The binder covers a largely helical surface of archaeal chorismate mutase I, where acidic side chains lie among a few leucines, and reaches the loop at the end of the chain. The sequence used may be just one domain of the enzyme.

Target: MTAIDEVRSKIEKLDQDIISLIAERTDLAEEVLESKKEEHRSINDDTQNQVVLDRAANIATEKNLDSGAVKEIYEILIRMSIERQHELSGEGNLP

Starting nanobody: QVQLQESGGGLVQAGGSLRLSCAASGRDFSDYAAAWFRQTPGKEREFVAAISRRGKVALYADSVKGRLTISRGNAKNTVSLQMNVLKPDDTAVYYCAAFRYRRGTHTHYWGQGTQVTVSS

In silico complex, binder last:
């Protein structure tokens, strides 16, 4: 019916926004790499990764979401960021 | 698949300048980070400069920082290396490269190289 089509349309719009934000977040990983090079820090920063995961879990709880599920999403987002940094740094890109 | 062709190499006196260009053919060059490497006889390839997919971030080897500038024009599928204040130590074959790392998979392409010779 028309009501379910309206809800599905809203979801499609939200999906576009979510994907756009993921793209923007992943592109910012390149700027993080530039800072890490200046500070001589490793690409994979387990301490900072845990800060991000804890923050995501807290926000999920405030929004009445399954915090475990949101944490899994952010583990993937962190992996995407780290991969983008490896790509730009050239680590593993040599023959 | 991406094919890369370097140009702009040659002989130049110390203190001079050269501009290297790399033309990419094939689809989706804007999905790749790009880089320049160089190699002298008897040594491993040396990283020179890299530029992000969208060109917002550039990284340089310490030995070239301030003298060499990487840039890219995604509309023209090109990557360039402006080389200023050249030194004899910059003499090498310069290679253009395109890289993508995604889901544990490395994809990379290399050009054939262009010779740069800096005389004292």
């Amino acid at each position: 019916m028309t009501a379910i089509d309206e809800v599905r349309s809203k979801i499609e719009k939200l999906d576009q926004d979510i994907i756009s934000l993921i793209a923007e977040r992943t592109d910012l990983a390149e700027e993080v790499l530039e800072s890490k090079k200046e500070e001589h820090r490793s690409i994979n920063d387990d301490t900072q990764n845990q800060v991000v995961l804890d923050r995501a879990a807290n926000i999920a709880t405030e929004k009445n979401l399954d915090s475990g599920a949101v944490k899994e999403i952010y583990e993937i987002l962190i992996r995407m960021s780290i991969e983008r940094q490896h790509e730009l740094s050239g680590e593993g890109n040599l023959p | 698949q991406v094919q890369l062709q370097e140009s702009g190499g040659g002989l130049v006196q110390a203190g001079g300048s050269l501009r290297l260009s790399c033309a990419a053919s094939g689809r989706d060059f804007s999905d790749y980070a790009a880089a320049w490497f160089r190699q002298t006889p008897g040594k491993e390839r040396e990283f020179v400069a890299a530029i992000s997919r969208r060109g917002k971030v550039a990284l340089y080897a310490d030995s070239v920082k301030g003298r060499l500038t990487i840039s890219r024009g995604n509309a023209k599928n090109t990557v360039s290396l402006q080389m200023n204040v050249l030194k004899p130590d910059d003499t090498a074959v310069y290679y253009c490269a395109a890289f993508r790392y995604r889901r544990g998979t490395h994809t990379h392409y290399w050009g054939q190289g262009t010779q740069v010779t800096v005389s004292s």

Every structure here, and every gain, loss or tie, is a computed estimate and not a measurement. Numbering runs sequentially along each chain and follows no antibody scheme. Each design makes one substitution in the reference, the best nanobody so far, beginning with the one above.

Is binding impaired by A58Y, in CDR2?

Prediction: Yes, it is impaired. The binder's Ala58 only grazes target Glu34, and with tyrosine there the complex has no reliable pose. The ring may be too large for the site, though no contacts are available to confirm that.

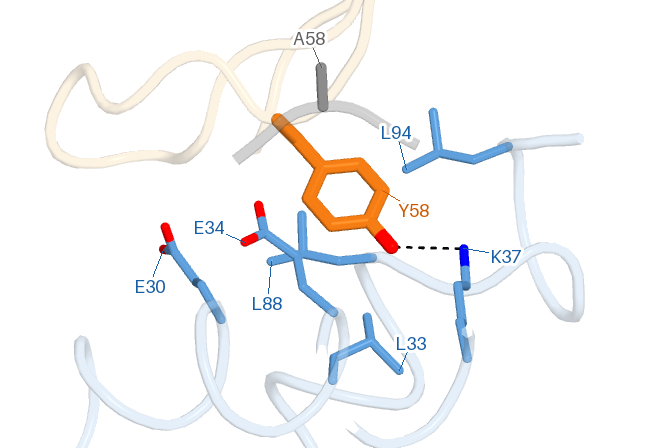
A58Y near target Glu34, Lys37 and Leu88, with the old side chain gray, the new one orange and target residues blue. Only one of the repeated predictions is pictured each time, with dashes for its possible hydrogen bonds; some don't hold up in repeat predictions, and the text doesn't count them.

Is the R54D variant a poorer binder than the reference?

Prediction: Yes, a poorer binder. Arg54 in CDR2 forms a salt bridge with target Asp27, while the aspartate variant cannot be placed with confidence. Reversing the charge probably turns attraction into repulsion.

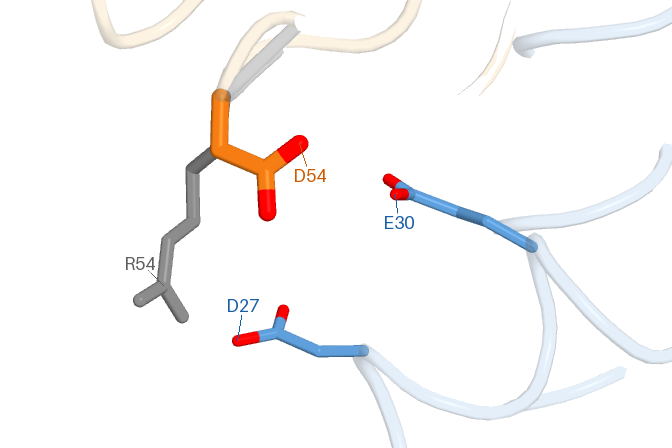
R54D laid onto the reference pose, with target Asp27 and Glu30.

If A58S were made, would you call the result a stronger or a weaker binder?

Prediction: Neither; it is comparable to before. Serine brushes target Glu34 just as alanine does. Taken with the tyrosine result, this suggests that position 58 tolerates small side chains. The reference keeps Ala58.

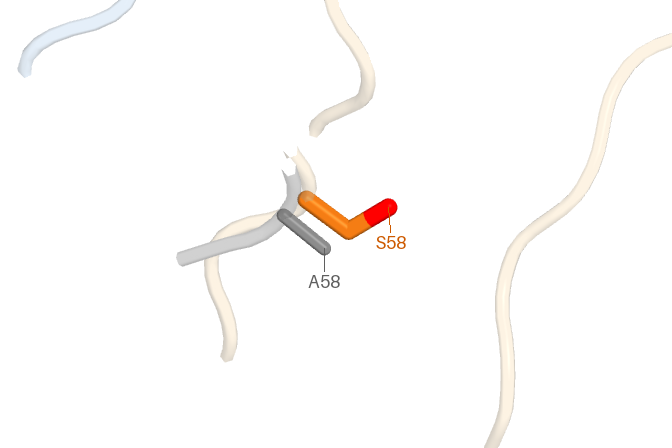
A58S, with no target residue near enough to be drawn.

If we make F99L, in CDR3, do we lose affinity?

Prediction: No, we gain it. Phe99 rests against Asn93 in the target's terminal loop, whereas leucine makes only a glancing contact with target Glu87. The binder's Leu59 also loses its packing on target Lys37. These contacts do not explain the gain, although a smaller hydrophobic residue might let CDR3 settle more easily. F99L enters the reference.

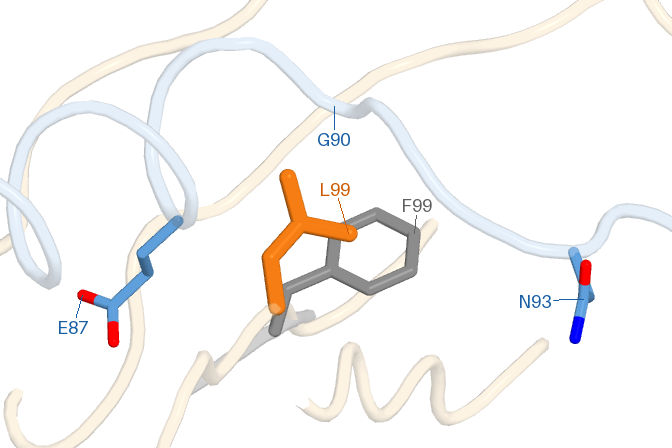
F99L with target Glu87, Gly90 and Asn93.

Does A50L, in CDR2, reduce binding to the target?

Prediction: Yes, it reduces it. Ala50 hardly reaches target Leu88, and leucine packs against it. Pairing two leucines looks attractive, but the extra bulk may crowd neighboring side chains. An added contact need not improve the whole interface.

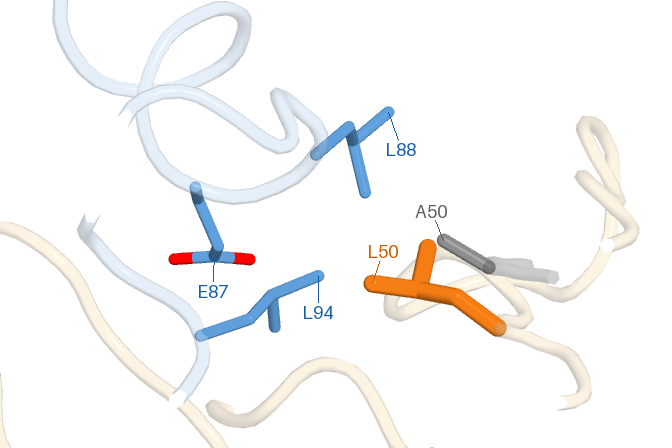
A50L with target Glu87, Leu88 and Leu94.

Is binding impaired by A33Y, in CDR1?

Prediction: Yes, severely. The methyl group of Ala33 lies against target Glu87, and the tyrosine variant has no dependable pose. Where so short a side chain already reaches the target, an aromatic ring probably has nowhere to go.

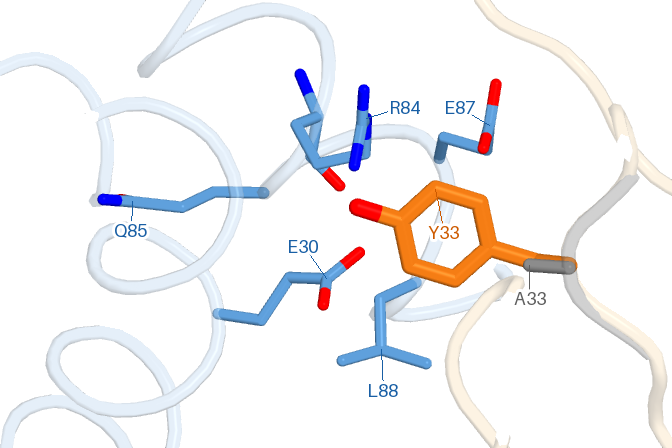
A33Y laid onto the reference pose, with target residues including Arg84, Glu87 and Leu88.

Is the R102E variant, altered in CDR3, a poorer binder than the reference?

Prediction: No, it is a better binder. Arg102 only skims target Glu83, and glutamate makes no lasting contact with the target. The binder's framework Phe37 also stops packing on target Leu94. The contacts leave this gain unexplained, and it is a caution against assuming that an acidic target favors positive charge everywhere. R102E joins F99L in the reference.

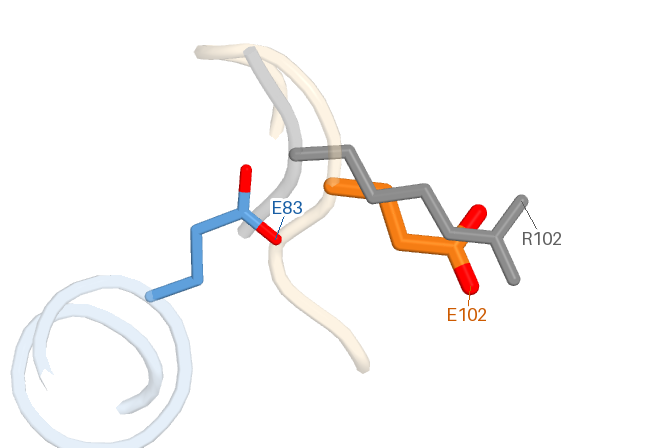
R102E with target Glu83.

If A33V were made, would you call the result a stronger or a weaker binder?

Prediction: Weaker. Valine keeps alanine's contact with target Glu87 and adds one with Leu88, but the nanobody shifts. Its Phe37 regains target Leu94 and its Val57 packs on target Glu30 and Glu31, while the backbone of its Arg53 and Arg54 loses the hydrogen bonds it makes to Glu30 in the reference. As with tyrosine, the likely trouble is too little room at position 33.

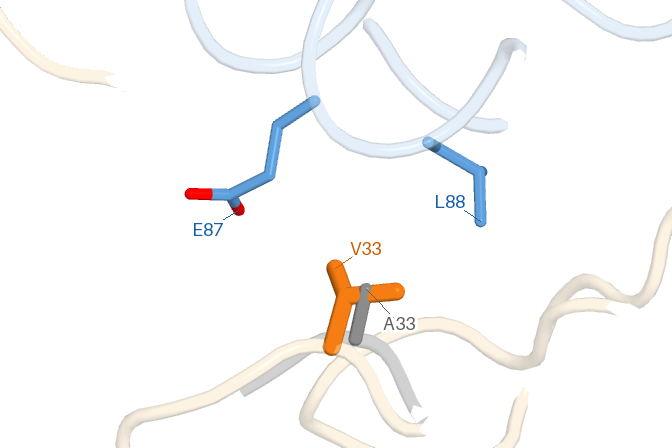
A33V with target Glu87 and Leu88.

If we make S52K, in CDR2, do we lose affinity?

Prediction: Yes, affinity falls sharply. Ser52 hydrogen-bonds to target Glu30 and nestles against both Glu30 and Leu88. With lysine, no trustworthy pose emerges. Its charge complements the glutamate, but its long chain probably cannot fit where serine does.

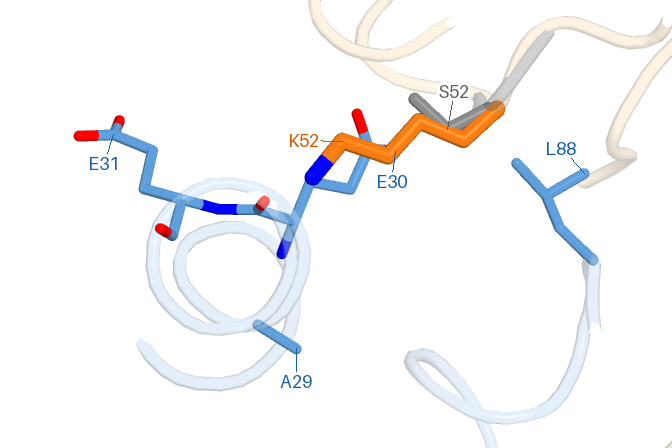
S52K laid onto the reference pose, with target residues including Glu30, Glu31 and Leu88.

Does S52P reduce binding to the target?

Prediction: Yes, it reduces it greatly. Proline still packs on target Glu30 and Leu88 but cannot donate serine's hydrogen bond. The pose moves, and the backbone of binder Gly55 and Lys56 loses its hydrogen bonds to Glu30 too, while binder His106 gains packing on target Gly92. The missing donor and the rigid ring may both disturb how CDR2 holds the glutamate.

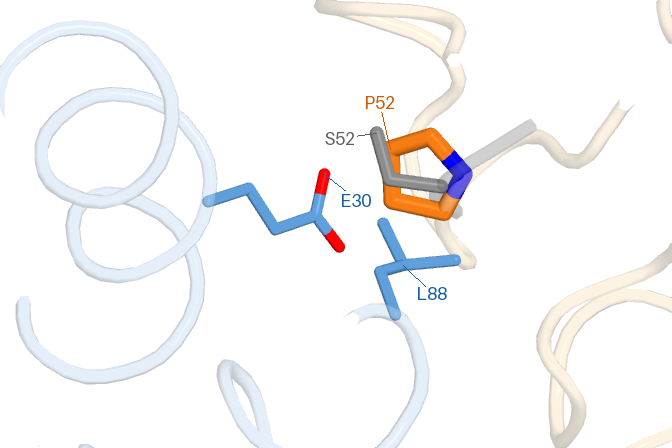
S52P with target Glu30 and Leu88.

Is binding impaired by R53G, in CDR2?

Prediction: Yes, heavily impaired. Arg53 forms a salt bridge with target Glu87, hydrogen-bonds through its backbone to Glu30, and lies along target Arg84 despite their like charges. The glycine variant has no convincing pose. It removes the charge and the packing surface and loosens the loop, any of which could contribute.

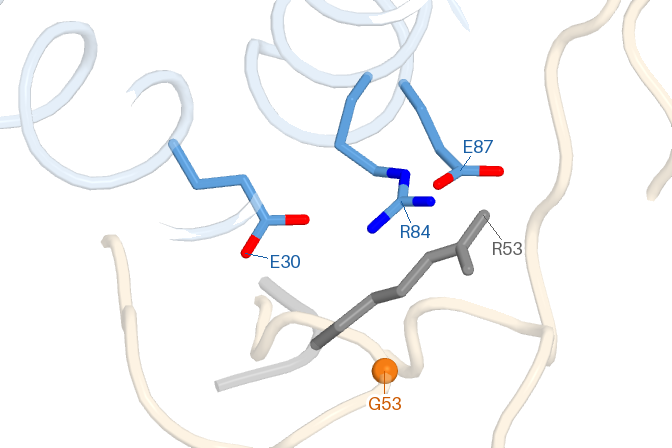
R53G with target Glu30, Arg84 and Glu87.

Is the R54Y variant a poorer binder than the reference?

Prediction: Yes, a much poorer binder. In the current reference, Arg54 pairs with target Asp27, packs on Glu30 and gives Glu30 a backbone hydrogen bond. With tyrosine, the binding pose is unresolved. Neither aspartate nor tyrosine can pair with Asp27, which points to a need for positive charge here.

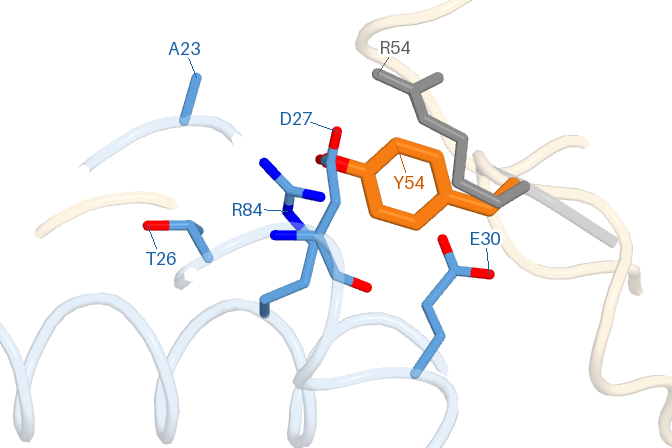
R54Y laid onto the reference pose, with target residues including Ala23, Asp27 and Glu30.

If Y101W were made in CDR3, would you call the result a stronger or a weaker binder?

Prediction: Weaker. Like Tyr101, tryptophan packs on target Glu83, His86 and Glu87 and keeps a backbone hydrogen bond to Glu87. The difference lies nearby, where binder His106 loses a hydrogen bond to the backbone of target His86. The larger ring may nudge the rest of the loop without finding a new partner.

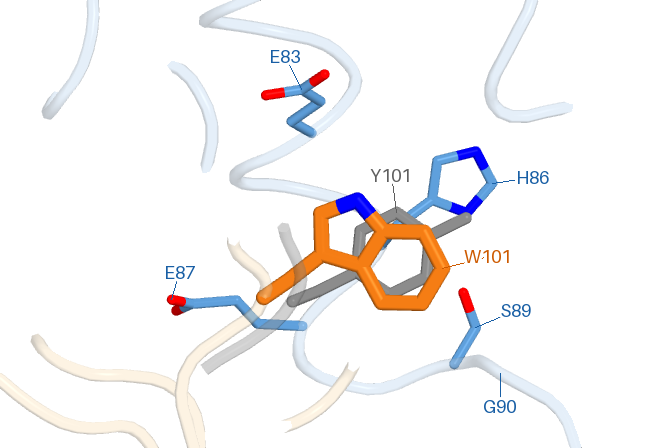
Y101W with target residues including Glu83, His86 and Glu87.

If we make R53L, do we lose affinity?

Prediction: Yes, a great deal. Leucine could replace some of arginine's packing on target Arg84, but not its salt bridge to Glu87, and the variant cannot be positioned reliably. Together with glycine, this suggests that the site depends on arginine's reach and charge.

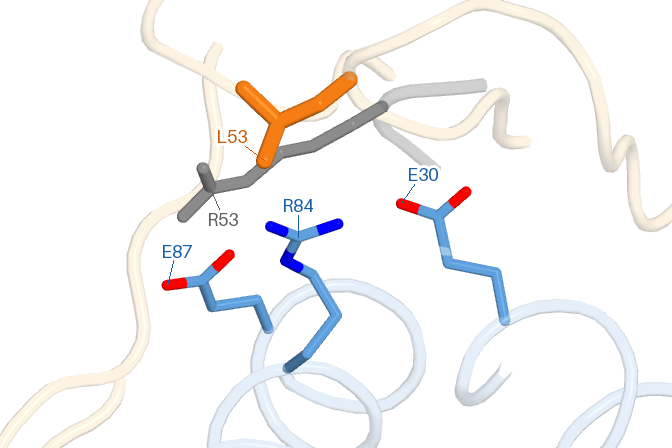
R53L with target Glu30, Arg84 and Glu87.

Does S52I reduce binding to the target?

Prediction: Yes, by a wide margin. Serine's hydrogen bond to target Glu30 is impossible for isoleucine, and no credible pose is found. A hydrophobic group might suit target Leu88, but this branched one would probably crowd the glutamate and leave its charge poorly satisfied.

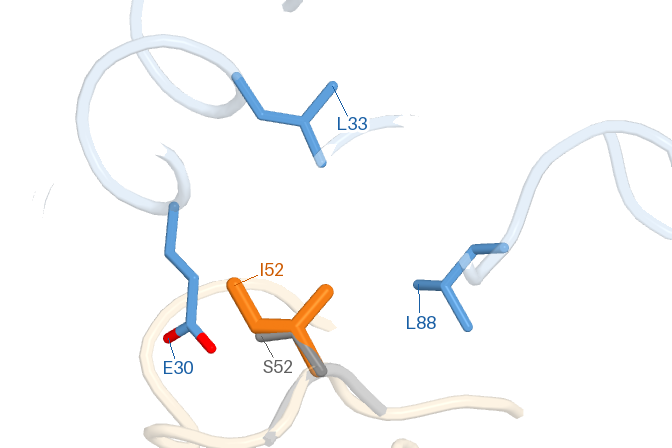
S52I with target Glu30, Leu33 and Leu88.

Is binding impaired by S52N?

Prediction: Not at all; it is enhanced. Asparagine keeps serine's hydrogen bond to target Glu30 and its packing on Glu30 and Leu88, and adds a hydrogen bond to target Asp27. The pose shifts, bringing binder Arg54 against target Ala23, and binder Lys56 and Val57 against Asp27. Arg53 and Arg54 give up their backbone hydrogen bonds to Glu30, as in A33V, so those bonds seem dispensable, and Arg54 no longer packs on Glu30. A compact amide that reaches both acids plausibly offers what lysine, proline and isoleucine cannot. S52N is added to the reference.

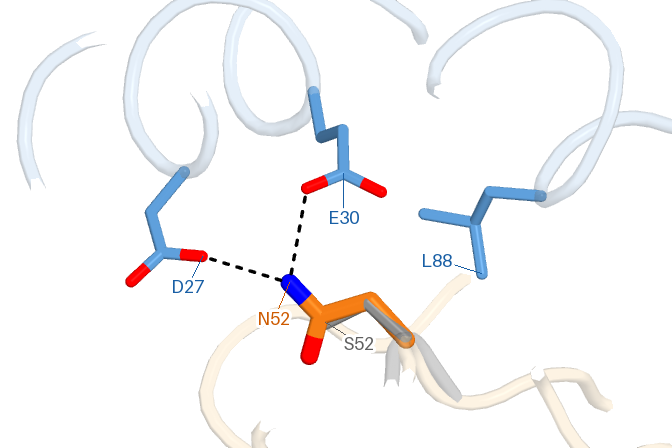
S52N with target Asp27, Glu30 and Leu88, the earlier binder laid onto the new pose.

Is the V57T variant, altered in CDR2, a poorer binder than the reference?

Prediction: Yes, a poorer binder. Val57 packs on target Asp27, Glu30, Glu31 and Leu88. Threonine keeps all but the packing on Asp27, hydrogen-bonding to that residue's backbone instead. The two side chains have similar shapes, so the new bond may simply not repay the cost of taking a hydroxyl out of water. Val57 stays.

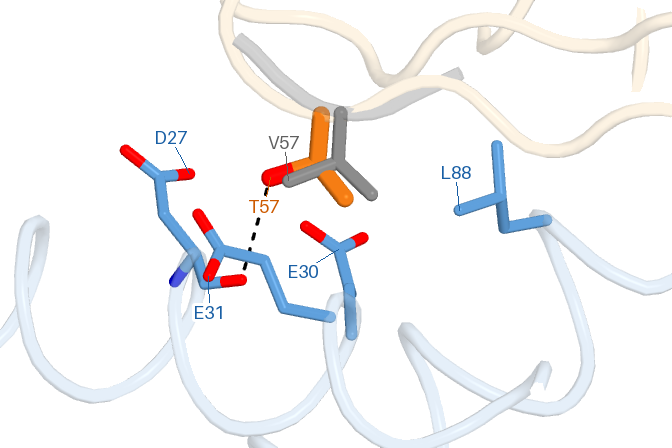
V57T with target Asp27, Glu30, Glu31 and Leu88.

The best design overall carries S52N+F99L+R102E. It is predicted to bind far better than the starting nanobody, with moderate confidence in its modelled interface.

Final nanobody: QVQLQESGGGLVQAGGSLRLSCAASGRDFSDYAAAWFRQTPGKEREFVAAINRRGKVALYADSVKGRLTISRGNAKNTVSLQMNVLKPDDTAVYYCAALRYERGTHTHYWGQGTQVTVSS

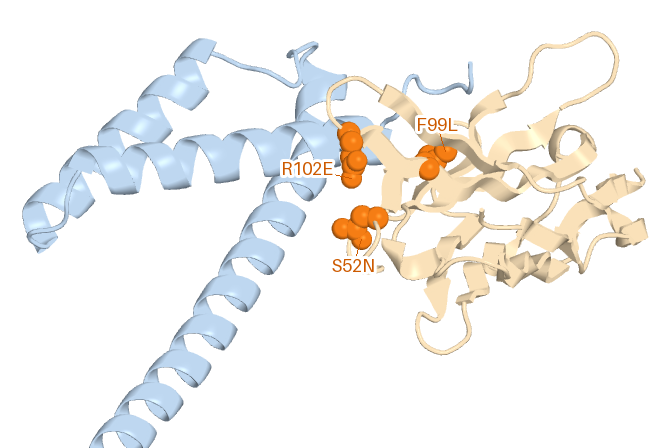
The whole final complex, with the target pale blue, the binder pale orange and side chains that differ from the start as orange spheres.

What, then, does this target want? The predictions favor a CDR2 closely matched to the target's acids. Binder position 52 needs a compact hydrogen-bond donor, with asparagine preferred to serine as it engages both target Asp27 and Glu30. Arginines are favored at 53 and 54, pairing with target Glu87 and Asp27 respectively, and nonpolar valine at 57, against target Leu88 and the neighboring acidic side chains.

In CDR3, tyrosine is favored over tryptophan at 101, lying across target Glu83, His86 and Glu87. Leucine at 99 and glutamate at 102 are also preferred, though direct contacts do not show why. The final model places binder Lys65 in a salt bridge with target Glu34 and binder Leu59 against target Leu33, Leu88 and Ser89, but neither position is tested by substitution.

The predictions argue against added bulk at binder positions 33 and 50, a large ring at 58, a long, rigid or hydrophobic residue at 52, and losing the positive charge at 53 or 54. On this acidic surface, they reward charges and hydrogen bonds only where the side chain carrying them fits.